Scientist: The target is a response regulator from Salinicoccus. The site spans helices, strands and loops, mixing charged and hydrophobic side chains.

Target sequence: MVERTEIHVVEPDEVFRRILIRTLEDGNDVEQLGVHGYSDGYDFMERYRYGEARCIYIINDILPKKNGIELVQHIRKTDIEGVIYFMTRSNTEEEMVYALNMGVDSYFIKPFNLKVFQARINRLVNRGENLWV

Starting nanobody: EVQLLESGGGEVQPGGSLRLSCAASGFTFSLSRLSWYRQAPGKQREWVSTIFVGDLILYAESVKGRFTISRDNAKNTLYLQMSSLRAEDTAVYYCARFAVGGGSDRDWRGLVWGQGTLVTVKP

Folding the sequences together gives this model.
């Protein structure tokens, strides 16, 4: 049975958020994938609903109102299996280790190539269909 | 190329202990999110515990306080120490690696797990 994947993009920059969403929707079957955008941490907390779908989270590390780490902590209370990517301008080893220690799985360092971004996320979407029998 | 081999299962009395091992190869072990799952006869496979890349550890409520997940990156081995075992813990236990798109792995799948090891807690 193929499970639907839901992608949640938390990015304060409206233009970049729209670009990311369009990039993720492009070339994917809408029956297989839903993509949701959020402008900040409170918007995410208000509109996000954890369900039975497999989730991928793409979260900017710096957010107004609630920062990205606070969202990760919230998500991990209910979605242990979800995949969490950070988007960050920081590349210091200490900041990367901190994010991983809080339950982030990987990250994209801004600026990043949109085709590489798309390819990496699509591998998760297309390969996750074998996750559970 | 990715391989996971569980061992350490067996029969045990209620209240007893077992330590499961999962020998891993074919991926960068220290940079992987690793989990244990179990499947009891006639039931759906259920999550037991996960150790994340940064050593954040989460447990299912049903095993919290009784099971301990750990890993040895030098030996590429994941462990599950089980104690205070109950009849309802009887299941085939699987270790699993989630493919999250990092590291040097080229054979990408959403989930890879092994053949499992049987744990039987006698009634």
């Amino acid at each position: 049975m193929v499970e639907r994947t839901e992608i949640h993009v938390v990015e304060p920059d409206e233009v970049f958020r729209r670009i990311l969403i369009r990039t993720l929707e492009d070339g994917n079957d809408v029956e297989q994938l839903g993509v949701h955008g959020y402008s900040d941490g409170y918007d995410f907390m208000e509109r996000y609903r954890y369900g039975e779908a497999r989730c991928i989270y793409i979260i900017n590390d710096i957010l107004p109102k609630k920062n990205g780490i606070e969202l990760v902590q919230h998500i991990r209370k209910t979605d242990i299996e979800g995949v969490i990517y950070f988007m960050t301008r920081s590349n210091t080893e200490e900041e990367m280790v901190y994010a991983l220690n809080m339950g982030v799985d990987s990250y994209f360092i801004k600026p990043f190539n949109l085709k590489v971004f798309q390819a990496r996320i699509n591998r998760l979407v297309n390969r996750g269909e074998n996750l559970w029998v | 190329e990715v391989q996971l081999l569980e061992s350490g299962g067996g029969e045990v009395q209620p209240g007893g202990s077992l330590r499961l091992s999962c020998a891993a190869s074919g991926f960068t072990f220290s940079l992987s999110r690793l989990s244990w799952y179990r499947q009891a006869p006639g039931k759906q496979r259920e999550w037991v515990s996960t150790i994340f890349v940064g050593d954040l550890i989460l447990y299912a409520e049903s095993v919290k306080g009784r099971f301990t997940i750990s890993r040895d990156n030098a030996k590429n081995t994941l462990y599950l120490q089980m104690s205070s075992l109950r009849a309802e813990d009887t299941a085939v236990y699987y270790c699993a690696r989630f493919a999250v798109g990092g590291g040097s792995d080229r054979d990408w799948r959403g989930l890879v797990w092994g053949q499992g090891t049987l744990v039987t807690v006698k009634p």

Colleague: All structures and binding outcomes here come from computation, not experiment. Numbering is sequential along each chain, without an antibody scheme. Each candidate makes replacements in the parent, the best nanobody so far.

Scientist: What about F52->V + F98->Y? F52 in CDR2 rests against target R76, and F98 in CDR3 against target L131.

Colleague: Predicted binding is greatly reduced. No reliable pose emerges, and neither replacement can be blamed alone.

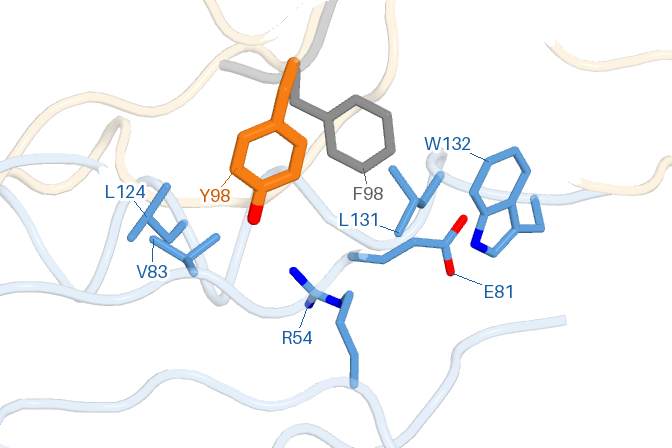
F98->Y on the parent's pose near target E81 and L131, with the old side chain gray, the new orange and target residues blue. Throughout, dashed lines are the polar contacts of just the one model drawn; only those that persist from model to model count as bonds in the text.

Scientist: And V100->H + G110->N in CDR3? V100 contacts target V83 and D105, its backbone hydrogen-bonding to Y85; G110 grazes target R127 and L131.

Colleague: This candidate is a poorer predicted binder, with no dependable pose. Either larger side chain might crowd the interface.

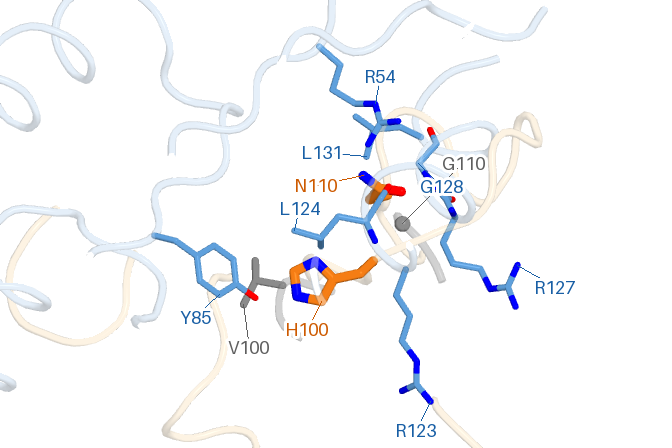
V100->H + G110->N on the parent's pose near target Y85, R127 and L131.

Scientist: L56->V + L111->N? L56 in CDR2 brushes target N101 through G103, while L111 in CDR3 lies against target L131.

Colleague: The pair is expected to hurt. Its placement is uncertain, but losing a leucine-to-leucine contact may contribute.

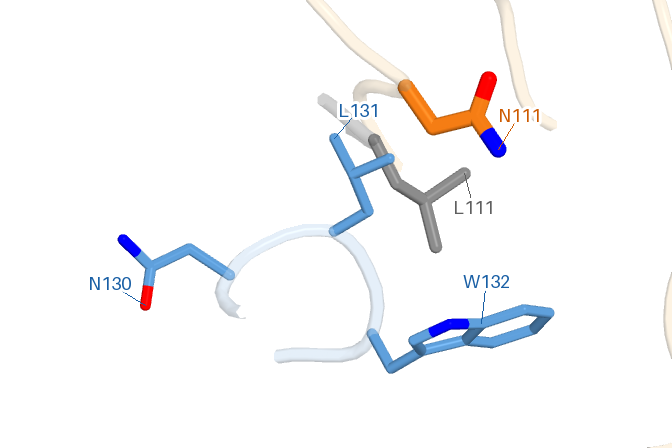
L111->N near target N130, L131 and W132.

Scientist: R33->N alone? This CDR1 arginine, though near target R76, salt-bridges target D105 and hydrogen-bonds to the backbone of I80, E81 and G82.

Colleague: Predicted affinity is much lower, and the pose is unresolved. Asparagine probably lacks the reach and charge for that network.

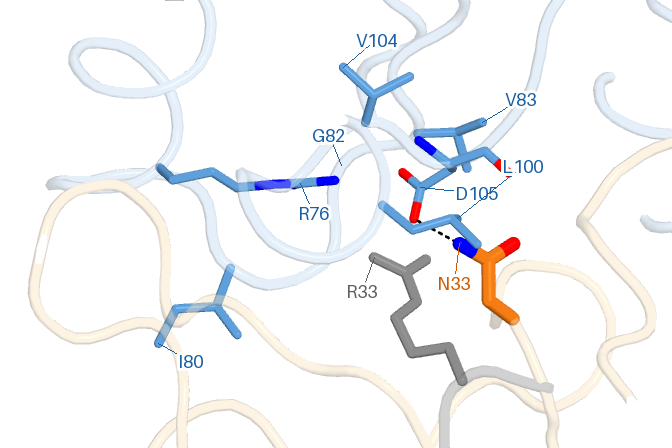
R33->N near target I80, G82 and D105.

Scientist: What does V100->R do, where valine meets target V83, Y85 and D105?

Colleague: It is less likely to bind, by the model, which finds no convincing pose. Despite the nearby aspartate, arginine may be hard to accommodate.

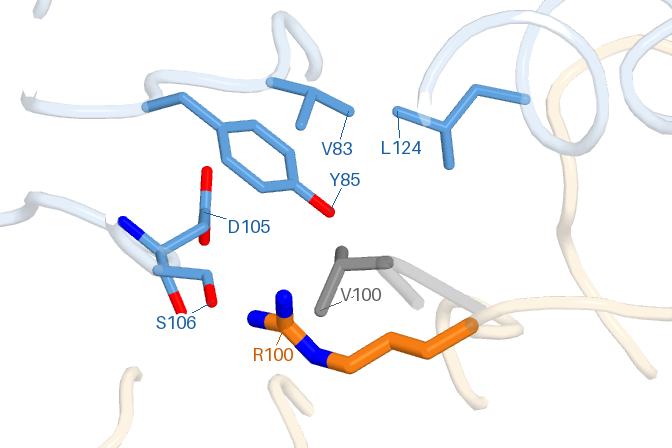
V100->R on the parent's pose near target V83, Y85 and D105.

Scientist: Take F52->D + L56->Y, changing the residues against target R76 and beside target N101.

Colleague: Predicted binding is sharply reduced. Without a trustworthy pose, contacts cannot explain why.

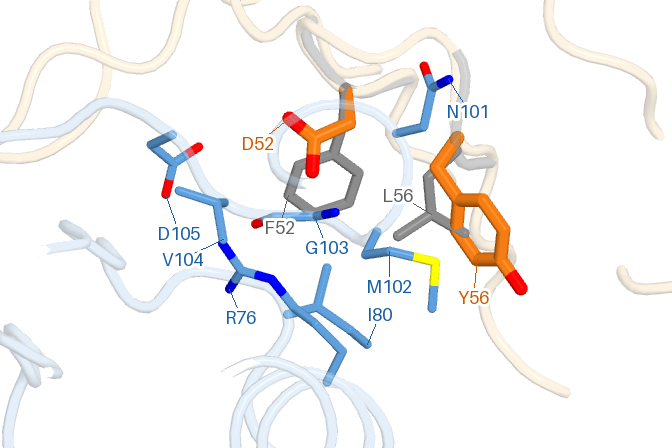
F52->D + L56->Y on the parent's pose near target R76 and N101.

Scientist: V100->Y + W108->Y? The valine touches target V83 and D105, and the CDR3 tryptophan target R123 and L124.

Colleague: Predicted binding is essentially unchanged, so the parent stays. In a shifted pose, Y100 keeps both neighbours and hydrogen-bonds to target D105, while Y108 meets target R54. A new salt bridge from binder R109 to target E81 may offset lost packing on target W132.

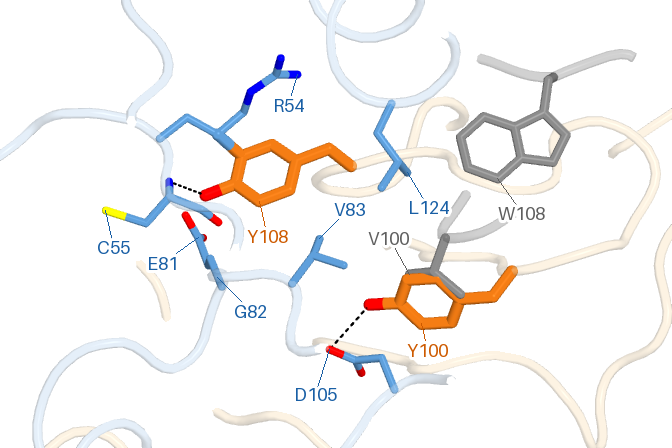
V100->Y + W108->Y near target R54, V83 and D105.

Scientist: And R33->I + W108->G, at the salt bridge to target D105 and the contact with target R123 and L124?

Colleague: It is a far poorer predicted binder, with no settled pose. Losing the charge, the large ring or both could be responsible.

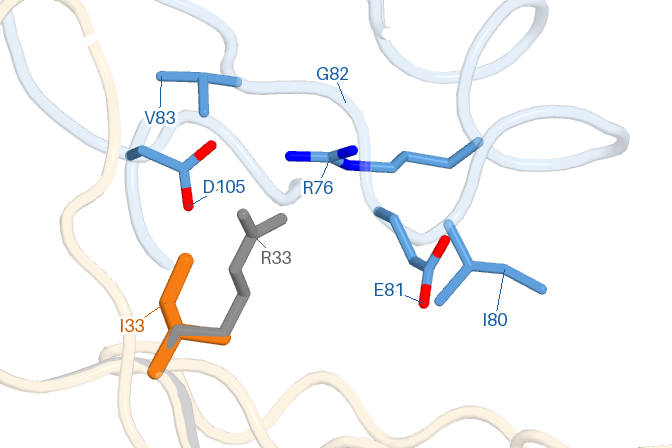
R33->I on the parent's pose near target I80, E81 and D105.

Scientist: G54->N + L111->V? G54 in CDR2 skims target L100 and N101; L111 contacts target L131.

Colleague: Together they are expected to hurt badly. No clear pose results; the loop may need glycine's flexibility, or valine may be too short.

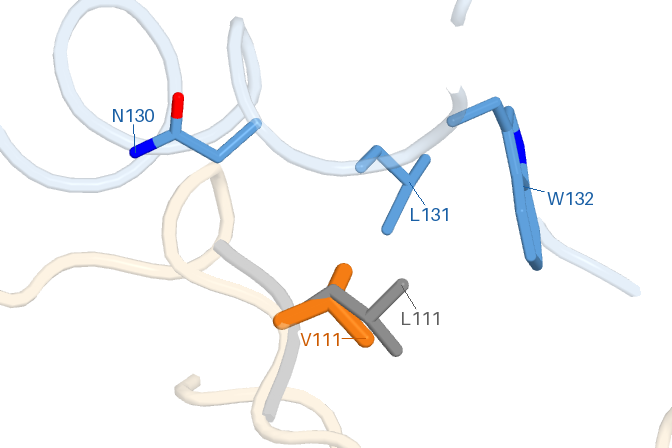
L111->V on the parent's pose near target L131 and W132.

Scientist: What about L56->N, where leucine only brushes target N101, M102 and G103?

Colleague: Predicted affinity is much higher, and this becomes the parent. N56 nestles against target N101, each side chain hydrogen-bonding to the other's backbone. The pose shifts, bringing binder T50 and F52 onto target I80, though V100 loses its bond to target Y85. Asparagine's amide probably supplies pairing that leucine cannot.

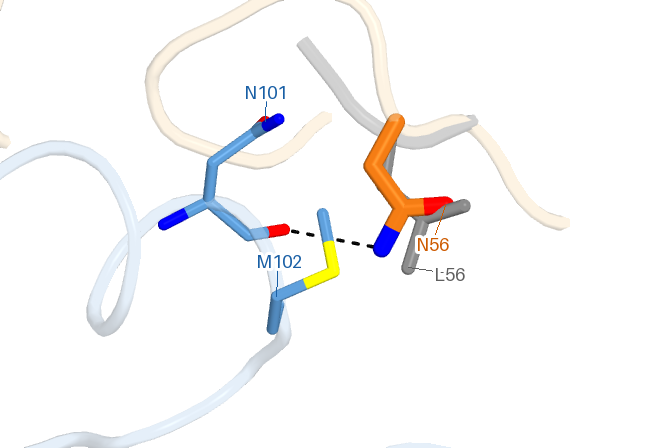
L56->N near target N101 and M102, with the old binder laid onto the new pose.

Scientist: L58->P? In this parent, that CDR2 leucine leans on target R76.

Colleague: By the model, it is far less likely to bind. The pose is uncertain; proline may distort the backbone as well as remove packing.

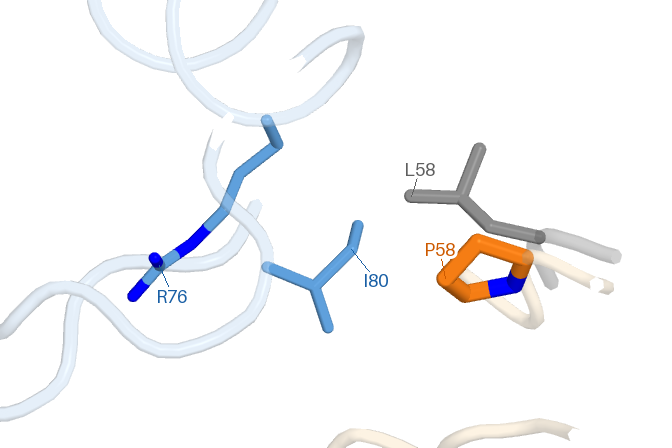
L58->P near target R76 and I80.

Scientist: F98->R + G102->P in CDR3? F98 now grazes target E81, and G102's backbone hydrogen-bonds to target R127.

Colleague: Predicted binding is improved, and both carry forward. With the pose shifted, R98 salt-bridges target D105 and hydrogen-bonds to the backbone of E81 and G82, despite nearby target R76. P102 rests on target M96. Charge pairing and hydrophobic packing could both contribute.

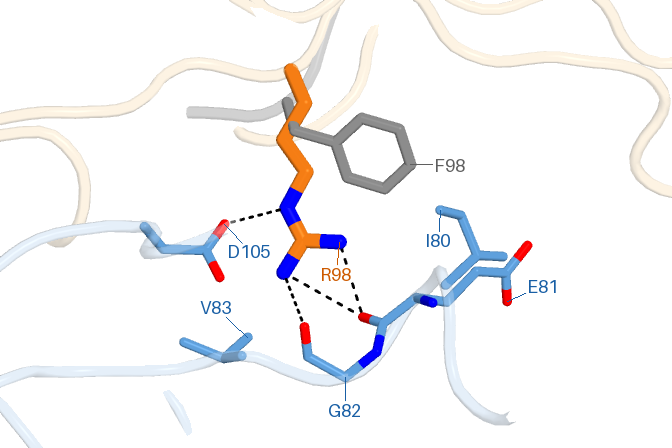
F98->R near target E81, G82 and D105.

Scientist: A99->P + R109->G, also in CDR3? A99 has no consistent contact, and R109 skims target L131.

Colleague: The pair is expected to help and joins the parent. P99 merely grazes target D105, and G109 target R127, so direct contacts explain little. A reshaped loop may seat other residues better: binder R33 and T50 regain target I80, and R98 presses against target D105.

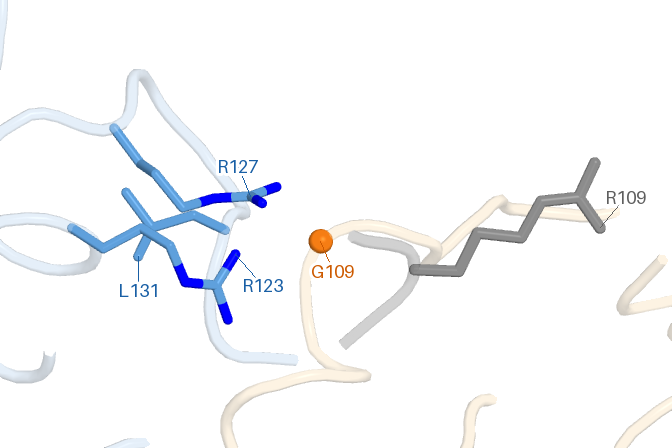
R109->G near target R123, R127 and L131.

Scientist: How about P102->L + R106->Q in that loop? P102 sits against target M96 and Y107; R106 lightly touches target R123.

Colleague: Predicted affinity is lower. L102 retains only target M96, and Q106 still grazes target R123. Binder S104 loses its hydrogen bond to target S106, perhaps because proline holds the loop in shape.

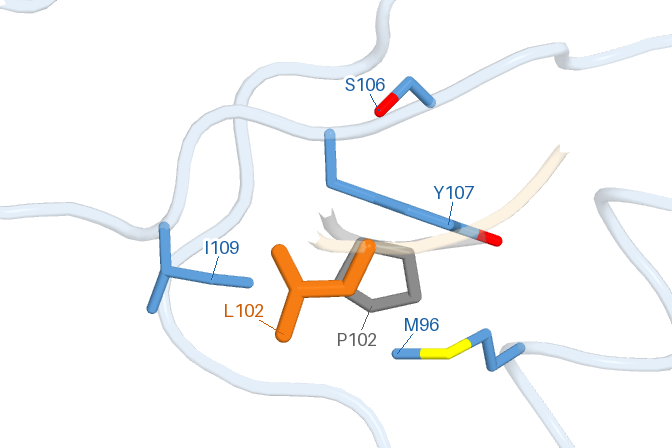
P102->L near target M96, S106 and Y107.

Scientist: V53->M + L111->Y? V53 in CDR2 contacts target L100, and L111 now contacts target V133.

Colleague: This is a poorer predicted binder. M53 additionally reaches target V97, and Y111 target W132, but binder R33 and R98 lose hydrogen bonds to the target backbone. The extra bulk may displace those arginines.

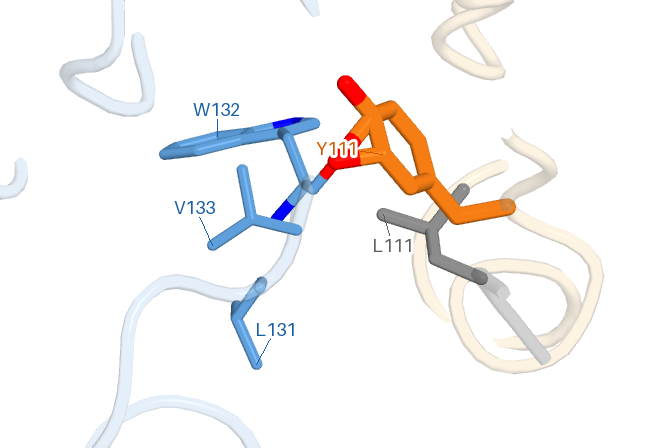
L111->Y near target L131, W132 and V133.

Scientist: And F52->N, where the ring now covers target N101 and G103?

Colleague: Predicted binding is reduced. N52 touches target N101 and hydrogen-bonds to its backbone, but binder T50 and L58 lose their packing on target I80 and R76. The ring probably helps seat CDR2.

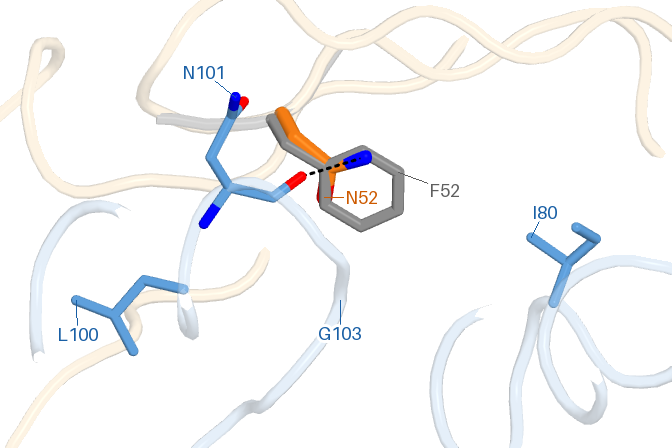
F52->N near target I80, N101 and G103.

Scientist: G103->Y + W108->L in CDR3? Binder G103 brushes target S106 and R120; W108 now spans target V83, Y85, D105, S106 and L124.

Colleague: These replacements are expected to hurt. Y103 finds no steady partner, while L108 loses target L124 but gains a backbone hydrogen bond to target R127. Leucine may fill the space less well, or the loop may need glycine.

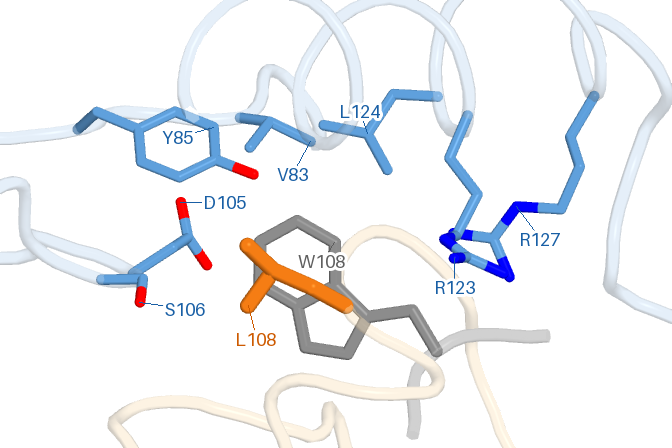
W108->L near target V83, Y85, L124 and R127.

Scientist: Which candidate ranks highest overall?

Colleague: The one carrying L56->N + F98->R + A99->P + G102->P + R109->G. It is a far better predicted binder than the start, with a confidently modelled interface.

Its sequence: EVQLLESGGGEVQPGGSLRLSCAASGFTFSLSRLSWYRQAPGKQREWVSTIFVGDNILYAESVKGRFTISRDNAKNTLYLQMSSLRAEDTAVYYCARRPVGPGSDRDWGGLVWGQGTLVTVKP

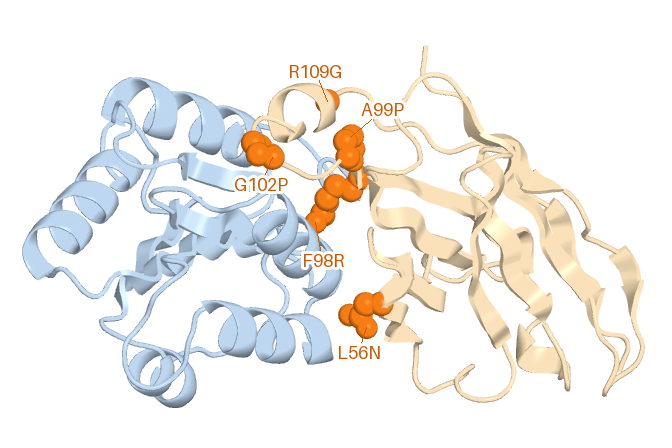
The whole final complex, with the target pale blue, the binder pale orange and side chains differing from the start as orange spheres.

Scientist: So what does this target want from a binder?

Colleague: The predictions favor arginines at binder positions 33 and 98, reaching target D105 and the backbone around I80 to G82. In CDR2 they favor asparagine at 56 to pair with target N101, phenylalanine at 52 and leucine at 58. Single replacements support the choices at 33, 52, 56 and 58.

Elsewhere, the evidence comes mostly from paired replacements. It favors prolines at 99 and 102, glycine at 109, valine at 100 against target L100, tryptophan at 108 across target Y85 and L124, and leucine at 111 beside target V133.

The predictions argue against shortening binder R33, removing the ring at 52, and placing proline at 58 or arginine at 100. They also disfavor enlarging 53 and 111 together, which adds contacts but disturbs those of the arginines.